# Antibody substitutions against a bacterial monooxygenase

An arginine in a proline-rich loop marked one edge of the site on the target, a bacterial monooxygenase. Most of the remaining surface came from two helical stretches. All effects on binding described here were predicted by computation, and the structures likewise were modelled, not measured.

Target sequence: MTEGPTLLIFDFPARPPGGPEQVAALRALAKDIAAEPGLLWKIWTESAEEKRAGGVYLFRSRAAAEAYHARHAARLAKAGITEIEATYRDVNETLSRVTRAPLG

Starting antibody Fv: VH: QVQLVQSGAEVKKPGASVKVSCKAFGYTFTDYFIHWVRQAPGQGLEWVGWIRPYDGLTRYAQKFQGRVTMTRDTSISTAYMELSRLRSDDTAVYYCARGILYIQLFPFDYWGQGTMVTVSS VL: DIQMTQSPSSVSASVGDRVTIACQASQSIENYLNWYQQRPGKAPQLLIYKASNLQSGVPSRFSGSGSGTDFTLTINSLQPEDFATYYCQQLYDLPFTFGGGTKLEIK

Structure prediction before any mutation:
């Protein structure tokens, strides 16, 4: 069984950051996430209206996505964020490249 | 300027309860955690727990479970810590400290002045 | 609970000296370690976060290093206002434990 690129979608309750210290904390977190093994990119998602935050991640493999999922969920739980909706999708590489998806 | 101002010193008998307040100034109260840390005389620092002010969620160190309650009143930007069934070894200075909303990556950047709680028979 | 062990428990030094304080965690805490300074009768103040990052307004004579289990706070060219107790703290896992402290006395 060949593991191809995997899309991980996180969505969870959160408020948008308020002050410059919160923004700096999010930038520091983003640097940590950018170093995640197997991550190709993350699009950070948010909805102030629905009070939700999350991300769309492309990983080189399902295994890399699953390892990150466990680590990041544990990290979020320490701040009281435990209601995380996570969705996995395989990537249709051929069609995605036609529409210029950055698959690495 | 960010400031946390705590209520005054308390003297209590064993078995009583104490409620310490921490009023926040100079920032949006609901955007940051409030942590509580205590320090017995001549001793080090001990984390008691945190409260997330926007919804009131709490986490306590296991040794305080069942005796500590952290609350807040967002209309006056104030956090509270109540410790019940006091013992002489609860004698300490109790600090509140502001923490970053996201996870433990960042420290307690502003601290209250401390509230001395003395438990004596 | 993650145990944080500081050494030495106290140190005497002169103005201008270089002082090094160690902090050891009972398990890897990656770089989730902070250093605080507490002057007598005052609340703690943040010096270093994430092992090596200076908090805004902290003099550059303070520096932090380490990762995993072994961490160091260094004070170069000790000043009279550095007379205080220093604490490390891990923020890797609950409960957020502190080291026992290092009291720095100026001769």
């Amino acid at each position: 069984m060949t593991e191809g690129p995997t899309l991980l979608i996180f969505d969870f309750p959160a408020r948008p950051p308020g002050g410059p210290e919160q923004v700096a904390a999010l930038r520091a977190l983003a640097k940590d996430i950018a170093a995640e093994p197997g991550l190709l990119w993350k699009i950070w998602t948010e909805s102030a209206e629905e009070k939700r935050a999350g991300g769309v991640y492309l990983f080189r493999s399902r295994a890399a996505a699953e390892a990150y999922h466990a680590r990041h969920a544990a990290r979020l739980a320490k701040a009281g964020i435990t209601e995380i909706e996570a969705t996995y999708r395989d990537v249709n590489e051929t069609l995605s490249r036609v529409t210029r998806a950055p698959l690495g | 300027q960010v400031q946390l101002v705590q209520s005054g010193a308390e003297v209590k008998k064993p078995g009583a309860s104490v409620k310490v307040s921490c009023k926040a100034f100079g920032y949006t109260f609901t955007d940051y955690f409030i942590h509580w840390v205590r320090q017995a005389p001549g001793q080090g620092l001990e984390w008691v727990g945190w409260i997330r002010p926007y919804d009131g969620l709490t986490r306590y160190a296991q040794k305080f479970q069942g005796r500590v309650t952290m609350t807040r009143d967002t209309s006056i930007s104030t956090a509270y810590m109540e410790l019940s069934r006091l013992r002489s070894d609860d004698t300490a200075v109790y600090y509140c400290a502001r923490g970053i909303l996201y996870i433990q990556l960042f420290p307690f950047d502003y601290w209250g002045q401390g509230t001395m709680v003395t438990v004596s028979s | 609970d993650i145990q944080m062990t500081q050494s030495p428990s106290s140190v005497s030094a002169s103005v201008g000296d270089r002082v090094t304080i160690a902090c050891q965690a009972s398990q890897s805490i990656e770089n989730y370690l902070n250093w605080y300074q507490q002057r007598p009768g005052k609340a703690p103040q943040l010096l270093i976060y994430k092992a090596s990052n200076l908090q805004s307004g902290v003099p550059s004579r303070f520096s932090g290093s380490g990762s995993g289990t072994d961490f160091t706070l260094t004070i170069n060219s000790l000043q009279p206002e550095d007379f205080a107790t220093y604490y490390c703290q891990q923020l890797y896992d609950l409960p957020f434990t502190f080291g026992g402290g290092t009291k720095l006395e100026i001769k």

Antibody residues carry H: (heavy chain) or L: (light chain), and target residues have no prefix. Numbering is sequential along each chain. Each design was made from, and compared with, the best one so far, called the incumbent.

## H:phenylalanine 106 to isoleucine

Changing H:phenylalanine 106 to isoleucine was strongly disfavored by the calculation. The ring, in CDR-H3, had rested against Ala24, Ala25 and Ala28, and the variant could not be placed reliably on the target. A broad ring may have covered this alanine-rich helix face better than a smaller, branched side chain.

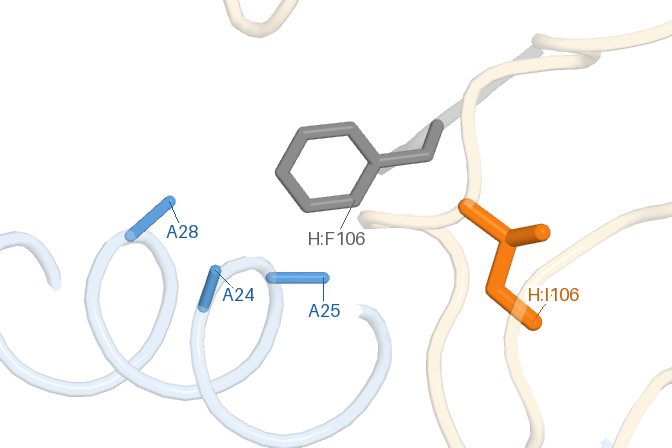
H:phenylalanine 106 (gray) to isoleucine (orange), with target residues Ala24, Ala25 and Ala28 in blue. In every panel, a dashed line is a polar contact in that particular model; the text counts only contacts that most of the models share.

## H:phenylalanine 33 to tryptophan

The substitution of H:phenylalanine 33 to tryptophan was inferior by the score. This CDR-H1 residue had packed against Ala79, and no dependable model of the complex emerged with tryptophan. Since H:Trp50 also lay against Ala79, there may have been little room for a larger ring.

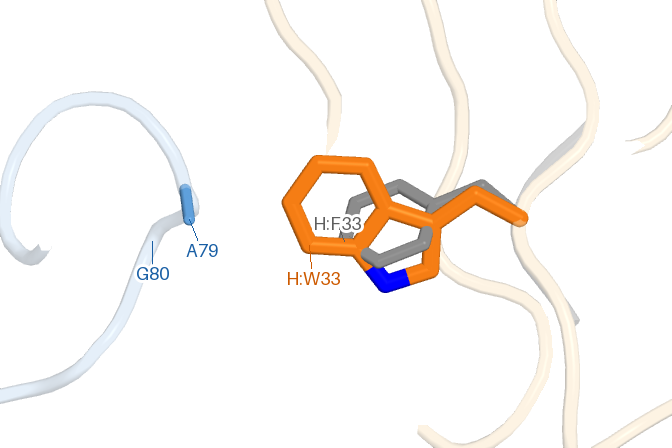
H:phenylalanine 33 to tryptophan, beside Ala79 and Gly80.

## H:leucine 101 to asparagine

Changing H:leucine 101 to asparagine left the score about level, and the incumbent stayed. The backbone of this CDR-H3 leucine had hydrogen-bonded to Gln22, whereas asparagine made no consistent contact. Packing of H:Tyr32 on Glu21 and of H:Phe106 on Ala25 and Ala28 also disappeared. The contacts did not explain why these losses were tolerated.

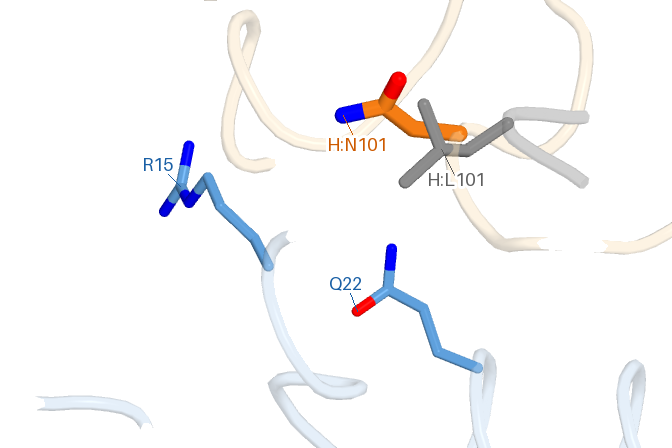
H:leucine 101 to asparagine, with Arg15 and Gln22.

## L:leucine 91 to aspartate

The calculation favored L:leucine 91 to aspartate, and this design became the incumbent. Leucine at this CDR-L3 position had made no lasting target contact, while aspartate formed a backbone hydrogen bond with Arg75. H:Trp50 gained a hydrogen bond to the Lys78 backbone, H:Gln104 bonded to His72, and H:Tyr102 packed against Arg15, although H:Phe106 left Ala25 and Ala28. An acid plausibly suited the helix bearing the positive Arg75 and Lys78.

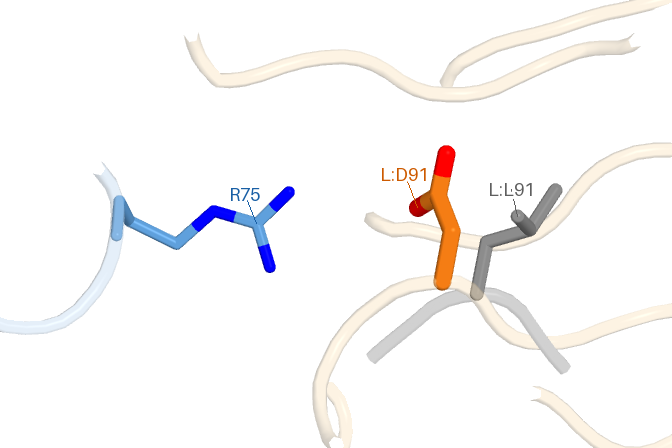
L:leucine 91 to aspartate, beside Arg75.

## H:arginine 98 to histidine and L:tyrosine 32 to phenylalanine

Together, H:arginine 98 to histidine and L:tyrosine 32 to phenylalanine were far inferior by the score. H:Arg98 in CDR-H3 had formed a salt bridge with Glu21, and L:Tyr32 in CDR-L1 had lain against Arg75. The variant had no trustworthy placement. Histidine is shorter and mostly neutral, and phenylalanine lacks the hydroxyl, but their effects could not be separated.

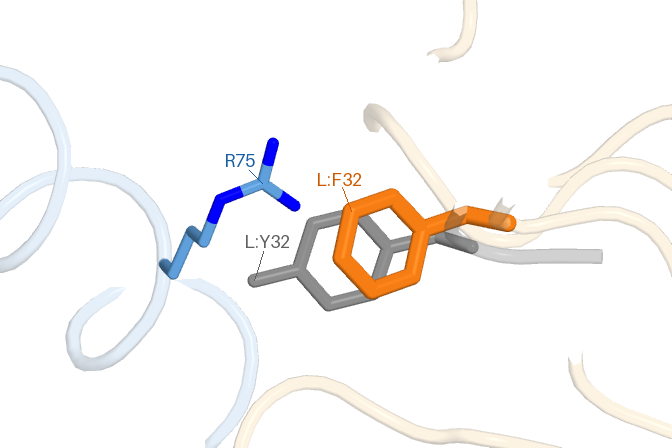
L:tyrosine 32 to phenylalanine, beside Arg75.

## H:arginine 52 to tyrosine

The calculation heavily disfavored H:arginine 52 to tyrosine. From CDR-H2, the arginine had hydrogen-bonded to the backbone of Ala79 and Gly80, where a helix ended. With tyrosine, the binding mode became uncertain. Backbone carbonyls exposed at a helix end suit a flexible, positive donor, a role that a rigid phenol probably could not fill.

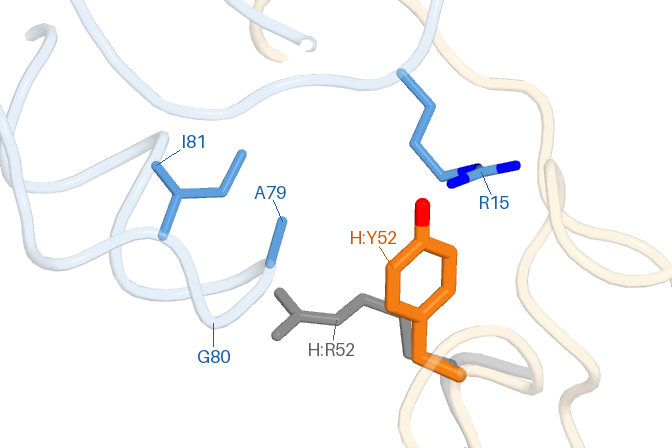
H:arginine 52 to tyrosine, overlaid on the earlier design's pose, with Arg15, Ala79, Gly80 and Ile81.

## H:isoleucine 100 to arginine

The design changing H:isoleucine 100 to arginine was much inferior by the score. This CDR-H3 isoleucine had packed against Glu21. Although arginine could in principle pair with that acid, no reliable complex was predicted, perhaps because the long, charged side chain did not fit the available space.

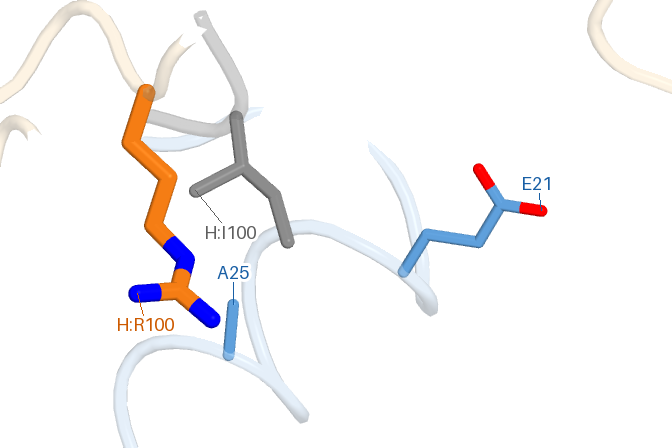
H:isoleucine 100 to arginine, with Glu21 and Ala25.

## H:arginine 52 to asparagine and L:tyrosine 32 to aspartate

Combining H:arginine 52 to asparagine with L:tyrosine 32 to aspartate was disfavored by the calculation. Asparagine lost the bonds to Ala79 and Gly80, and aspartate only grazed Lys78 where tyrosine had packed against Arg75. L:Glu30 gained a salt bridge to Arg75, but backbone hydrogen bonds linking H:Gln104, L:Asp91 and L:Tyr92 to that arginine vanished. Either shortened side chain could have been responsible.

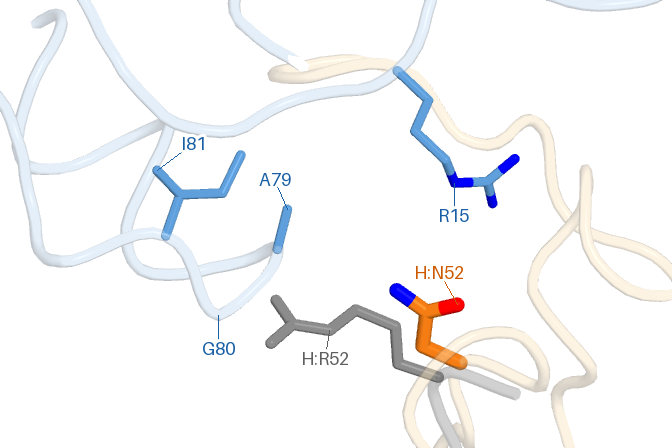
H:arginine 52 to asparagine, with Arg15, Ala79, Gly80 and Ile81.

## H:tyrosine 32 to lysine

By the score, H:tyrosine 32 to lysine was inferior to the incumbent. The CDR-H1 tyrosine had hydrogen-bonded to Glu21 and packed against both Glu21 and Gln22. Lysine still touched Glu21 and formed a salt bridge with it, but no longer covered Gln22, and H:Gln104 lost its bonds to His72 and Arg75. The new charge pair apparently did not make up for the ring.

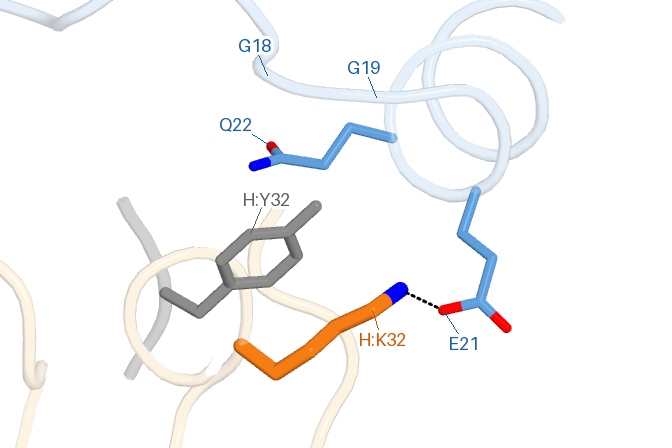
H:tyrosine 32 to lysine, with Gly18, Gly19, Glu21 and Gln22.

## H:arginine 52 to tyrosine and L:tyrosine 32 to tryptophan

Pairing H:arginine 52 to tyrosine with L:tyrosine 32 to tryptophan was strongly disfavored by the calculation. The original residues had engaged the Ala79–Gly80 backbone and Arg75, respectively, and the variant could not be positioned with confidence. The heavy-chain substitution had already done comparable harm alone, so the tryptophan evidently offered no rescue, though its own effect remained unknown.

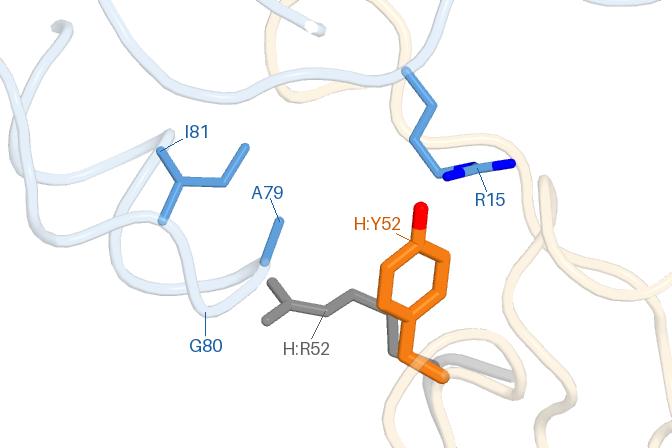
H:arginine 52 to tyrosine, laid onto the earlier design's pose near Arg15, Ala79, Gly80 and Ile81.

## H:proline 107 to alanine

Changing H:proline 107 to alanine was superior by the score and was carried forward. Neither residue at this CDR-H3 position made regular contact with the target. However, neighboring H:Phe106 now packed against Arg75, and L:Asp91 gained a salt bridge to it, while H:Tyr32 lost its hydrogen bond to Glu21. Removing proline's backbone constraint may have let the loop settle around Arg75.

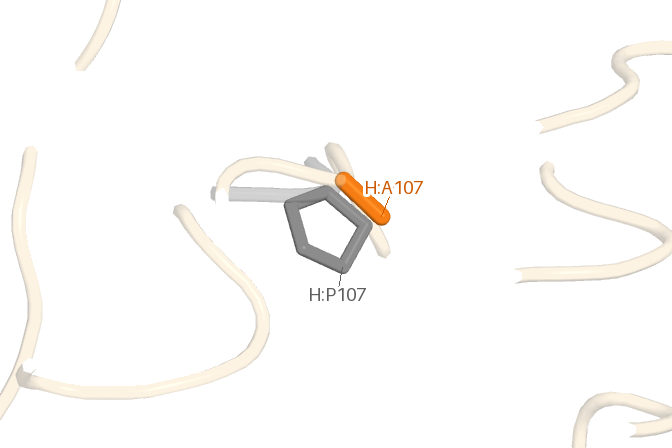
H:proline 107 to alanine, with no target residue near enough to be drawn.

## H:tyrosine 54 to glutamate and H:isoleucine 103 to glycine

The calculation strongly favored H:tyrosine 54 to glutamate together with H:isoleucine 103 to glycine, and both entered the incumbent. In CDR-H2, packing against Arg15 gave way to a salt bridge with it. In CDR-H3, isoleucine had pressed on Phe12, Leu76 and Ile81, whereas glycine only brushed Arg75, Leu76, Ala79 and Ile81.

H:Asp31 gained packing on Arg15, H:Tyr32 bonded to the Gly18 backbone, and the H:Ile100 backbone bonded to Gln22, while H:Leu101 and H:Gln104 lost some packing. Charge pairing and a more pliable loop were both plausible contributors, but neither substitution was tested alone.

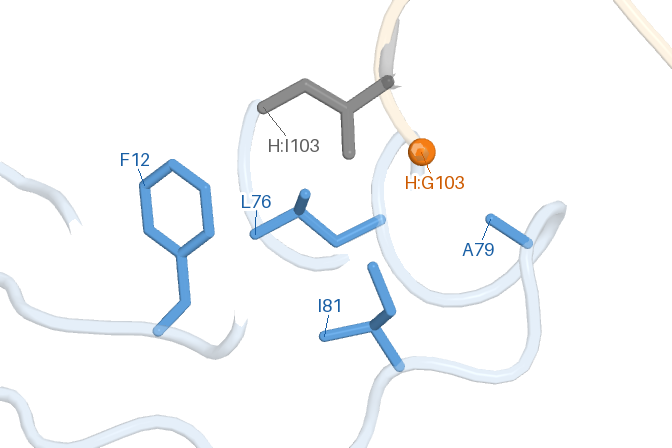
H:isoleucine 103 to glycine, with Phe12, Leu76, Ala79 and Ile81.

## H:isoleucine 100 to phenylalanine

The substitution of H:isoleucine 100 to phenylalanine proved inferior by the score. Packing on Glu21 and Ala25 replaced the backbone hydrogen bond to Gln22. H:Arg98 gained a salt bridge to Glu21, but H:Tyr32 lost its bonds to Gly18 and Gln22, and H:Asp31 stopped packing on Arg15. As with arginine here, the larger side chain may have been hard to accommodate.

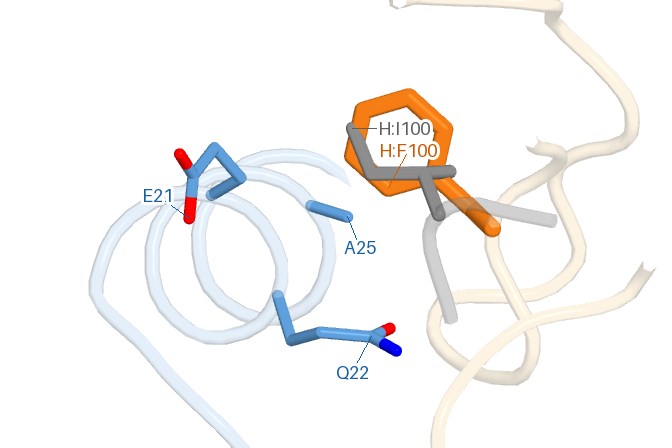
H:isoleucine 100 to phenylalanine, with Glu21, Gln22 and Ala25.

## H:tyrosine 102 to valine

Changing H:tyrosine 102 to valine was sharply disfavored by the calculation. This CDR-H3 ring had lain against Ala14 and Arg15, while valine scarcely reached Arg15. H:Gln104 also left Phe12 and H:Ile100 lost its bond to Gln22, despite gains elsewhere around Arg75 and Lys78. Valine was probably too short to support the target's loop.

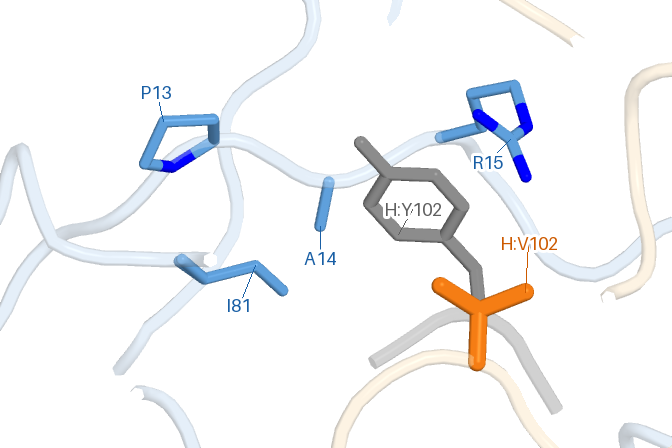
H:tyrosine 102 to valine, with Pro13, Ala14, Arg15 and Ile81.

## L:asparagine 53 to tyrosine

With L:asparagine 53 to tyrosine, the design was far inferior by the score. The CDR-L2 asparagine had only skimmed Ala28, and tyrosine packed against both Ala28 and Lys31. H:Tyr32 traded its bonds to Gly18 and Gln22 for bonding to Glu21, and H:Asp31 lost its packing on Arg15. Added bulk on the light-chain side may have shifted the heavy chain into a poorer fit.

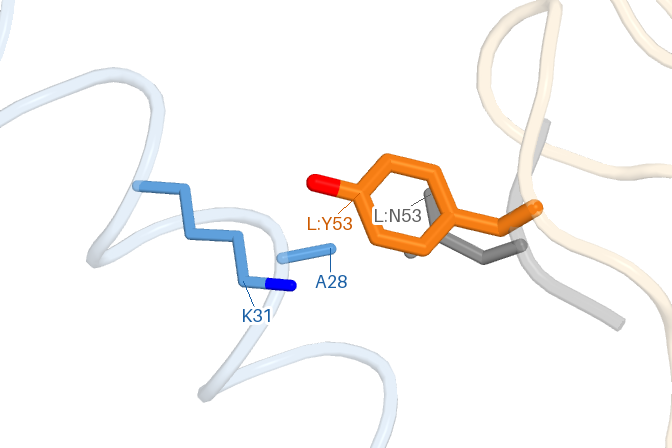
L:asparagine 53 to tyrosine, beside Ala28 and Lys31.

## H:glycine 103 to phenylalanine

The calculation disfavored H:glycine 103 to phenylalanine. Where glycine had made only glancing contact, the ring packed against Phe12, Ala14 and Leu76. Yet H:Asp31 packing on Arg15, the H:Tyr32 bond to Gly18 and the H:Ile100 bond to Gln22 all disappeared. These contacts had arrived in the design that removed isoleucine here, suggesting that bulk on this hydrophobic patch compromised the fit elsewhere.

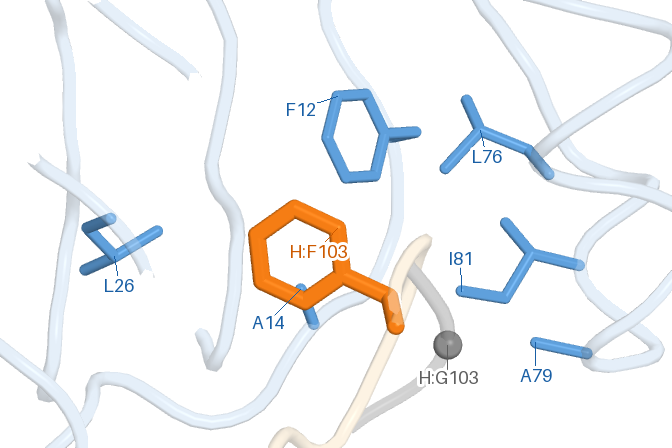
H:glycine 103 to phenylalanine, with Phe12, Ala14, Leu26, Leu76, Ala79 and Ile81.

## H:arginine 52 to lysine and H:glutamate 54 to tyrosine

The combination of H:arginine 52 to lysine and H:glutamate 54 to tyrosine was inferior by the score. Lysine preserved the hydrogen bonds to the Ala79 and Gly80 backbone, while tyrosine exchanged the Arg15 salt bridge for packing. The lost charge pair seemed the likelier cause, although a cost from lysine could not be excluded.

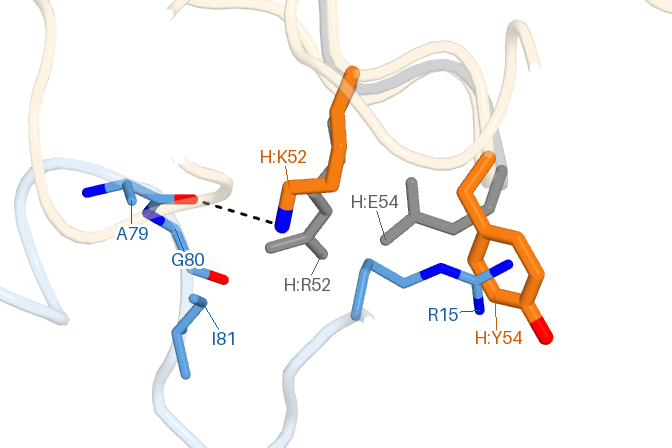
H:arginine 52 to lysine and H:glutamate 54 to tyrosine, with Arg15, Ala79, Gly80 and Ile81.

## The final design and the site's preferences

The best design carried L:leucine 91 to aspartate, H:proline 107 to alanine, H:tyrosine 54 to glutamate and H:isoleucine 103 to glycine. It was far superior to the start by the score, and its interface was predicted with confidence.

Final sequence: VH: QVQLVQSGAEVKKPGASVKVSCKAFGYTFTDYFIHWVRQAPGQGLEWVGWIRPEDGLTRYAQKFQGRVTMTRDTSISTAYMELSRLRSDDTAVYYCARGILYGQLFAFDYWGQGTMVTVSS VL: DIQMTQSPSSVSASVGDRVTIACQASQSIENYLNWYQQRPGKAPQLLIYKASNLQSGVPSRFSGSGSGTDFTLTINSLQPEDFATYYCQQDYDLPFTFGGGTKLEIK

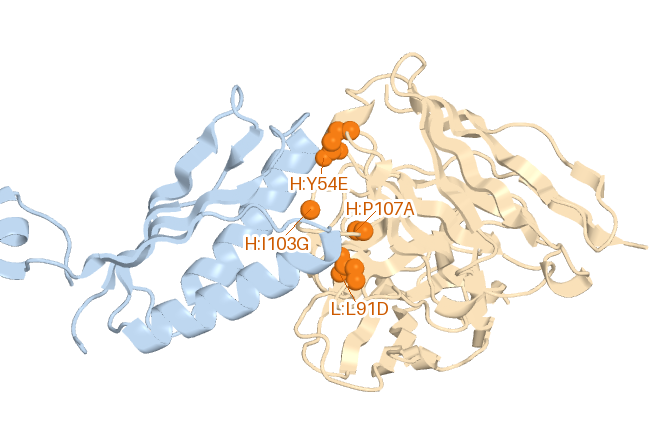
The final complex, with the target in pale blue, the antibody in pale orange and side chains that differ from the start as orange spheres.

The predictions favored acids facing the target's basic residues: H:Glu54 and H:Asp31 at Arg15, L:Asp91 at Arg75, and L:Asp93 at Lys78. In the other direction, positive H:Arg52 bonded to the Ala79–Gly80 backbone and L:Lys50 paired with Asp32. Of these, H:Asp31, L:Asp93 and L:Lys50 were never varied, so their roles rested on modelled contacts alone.

The calculation also preferred keeping the aromatic rings of H:Tyr102 against Ala14 and Arg15, H:Tyr32 against Gln22, H:Phe33 against Ala79, and H:Phe106, which ended against Arg75 and Ala79. Within CDR-H3 it favored the small H:Ala107 over proline and H:Gly103 over phenylalanine.

The predictions argued against larger side chains at H:33, H:100, H:103 and L:53, tyrosine at H:52, and loss of the rings at H:32, H:102 and H:106. Extra local packing was repeatedly disfavored when it came at the expense of the heavy chain's contacts with Arg15, Gly18 and Gln22.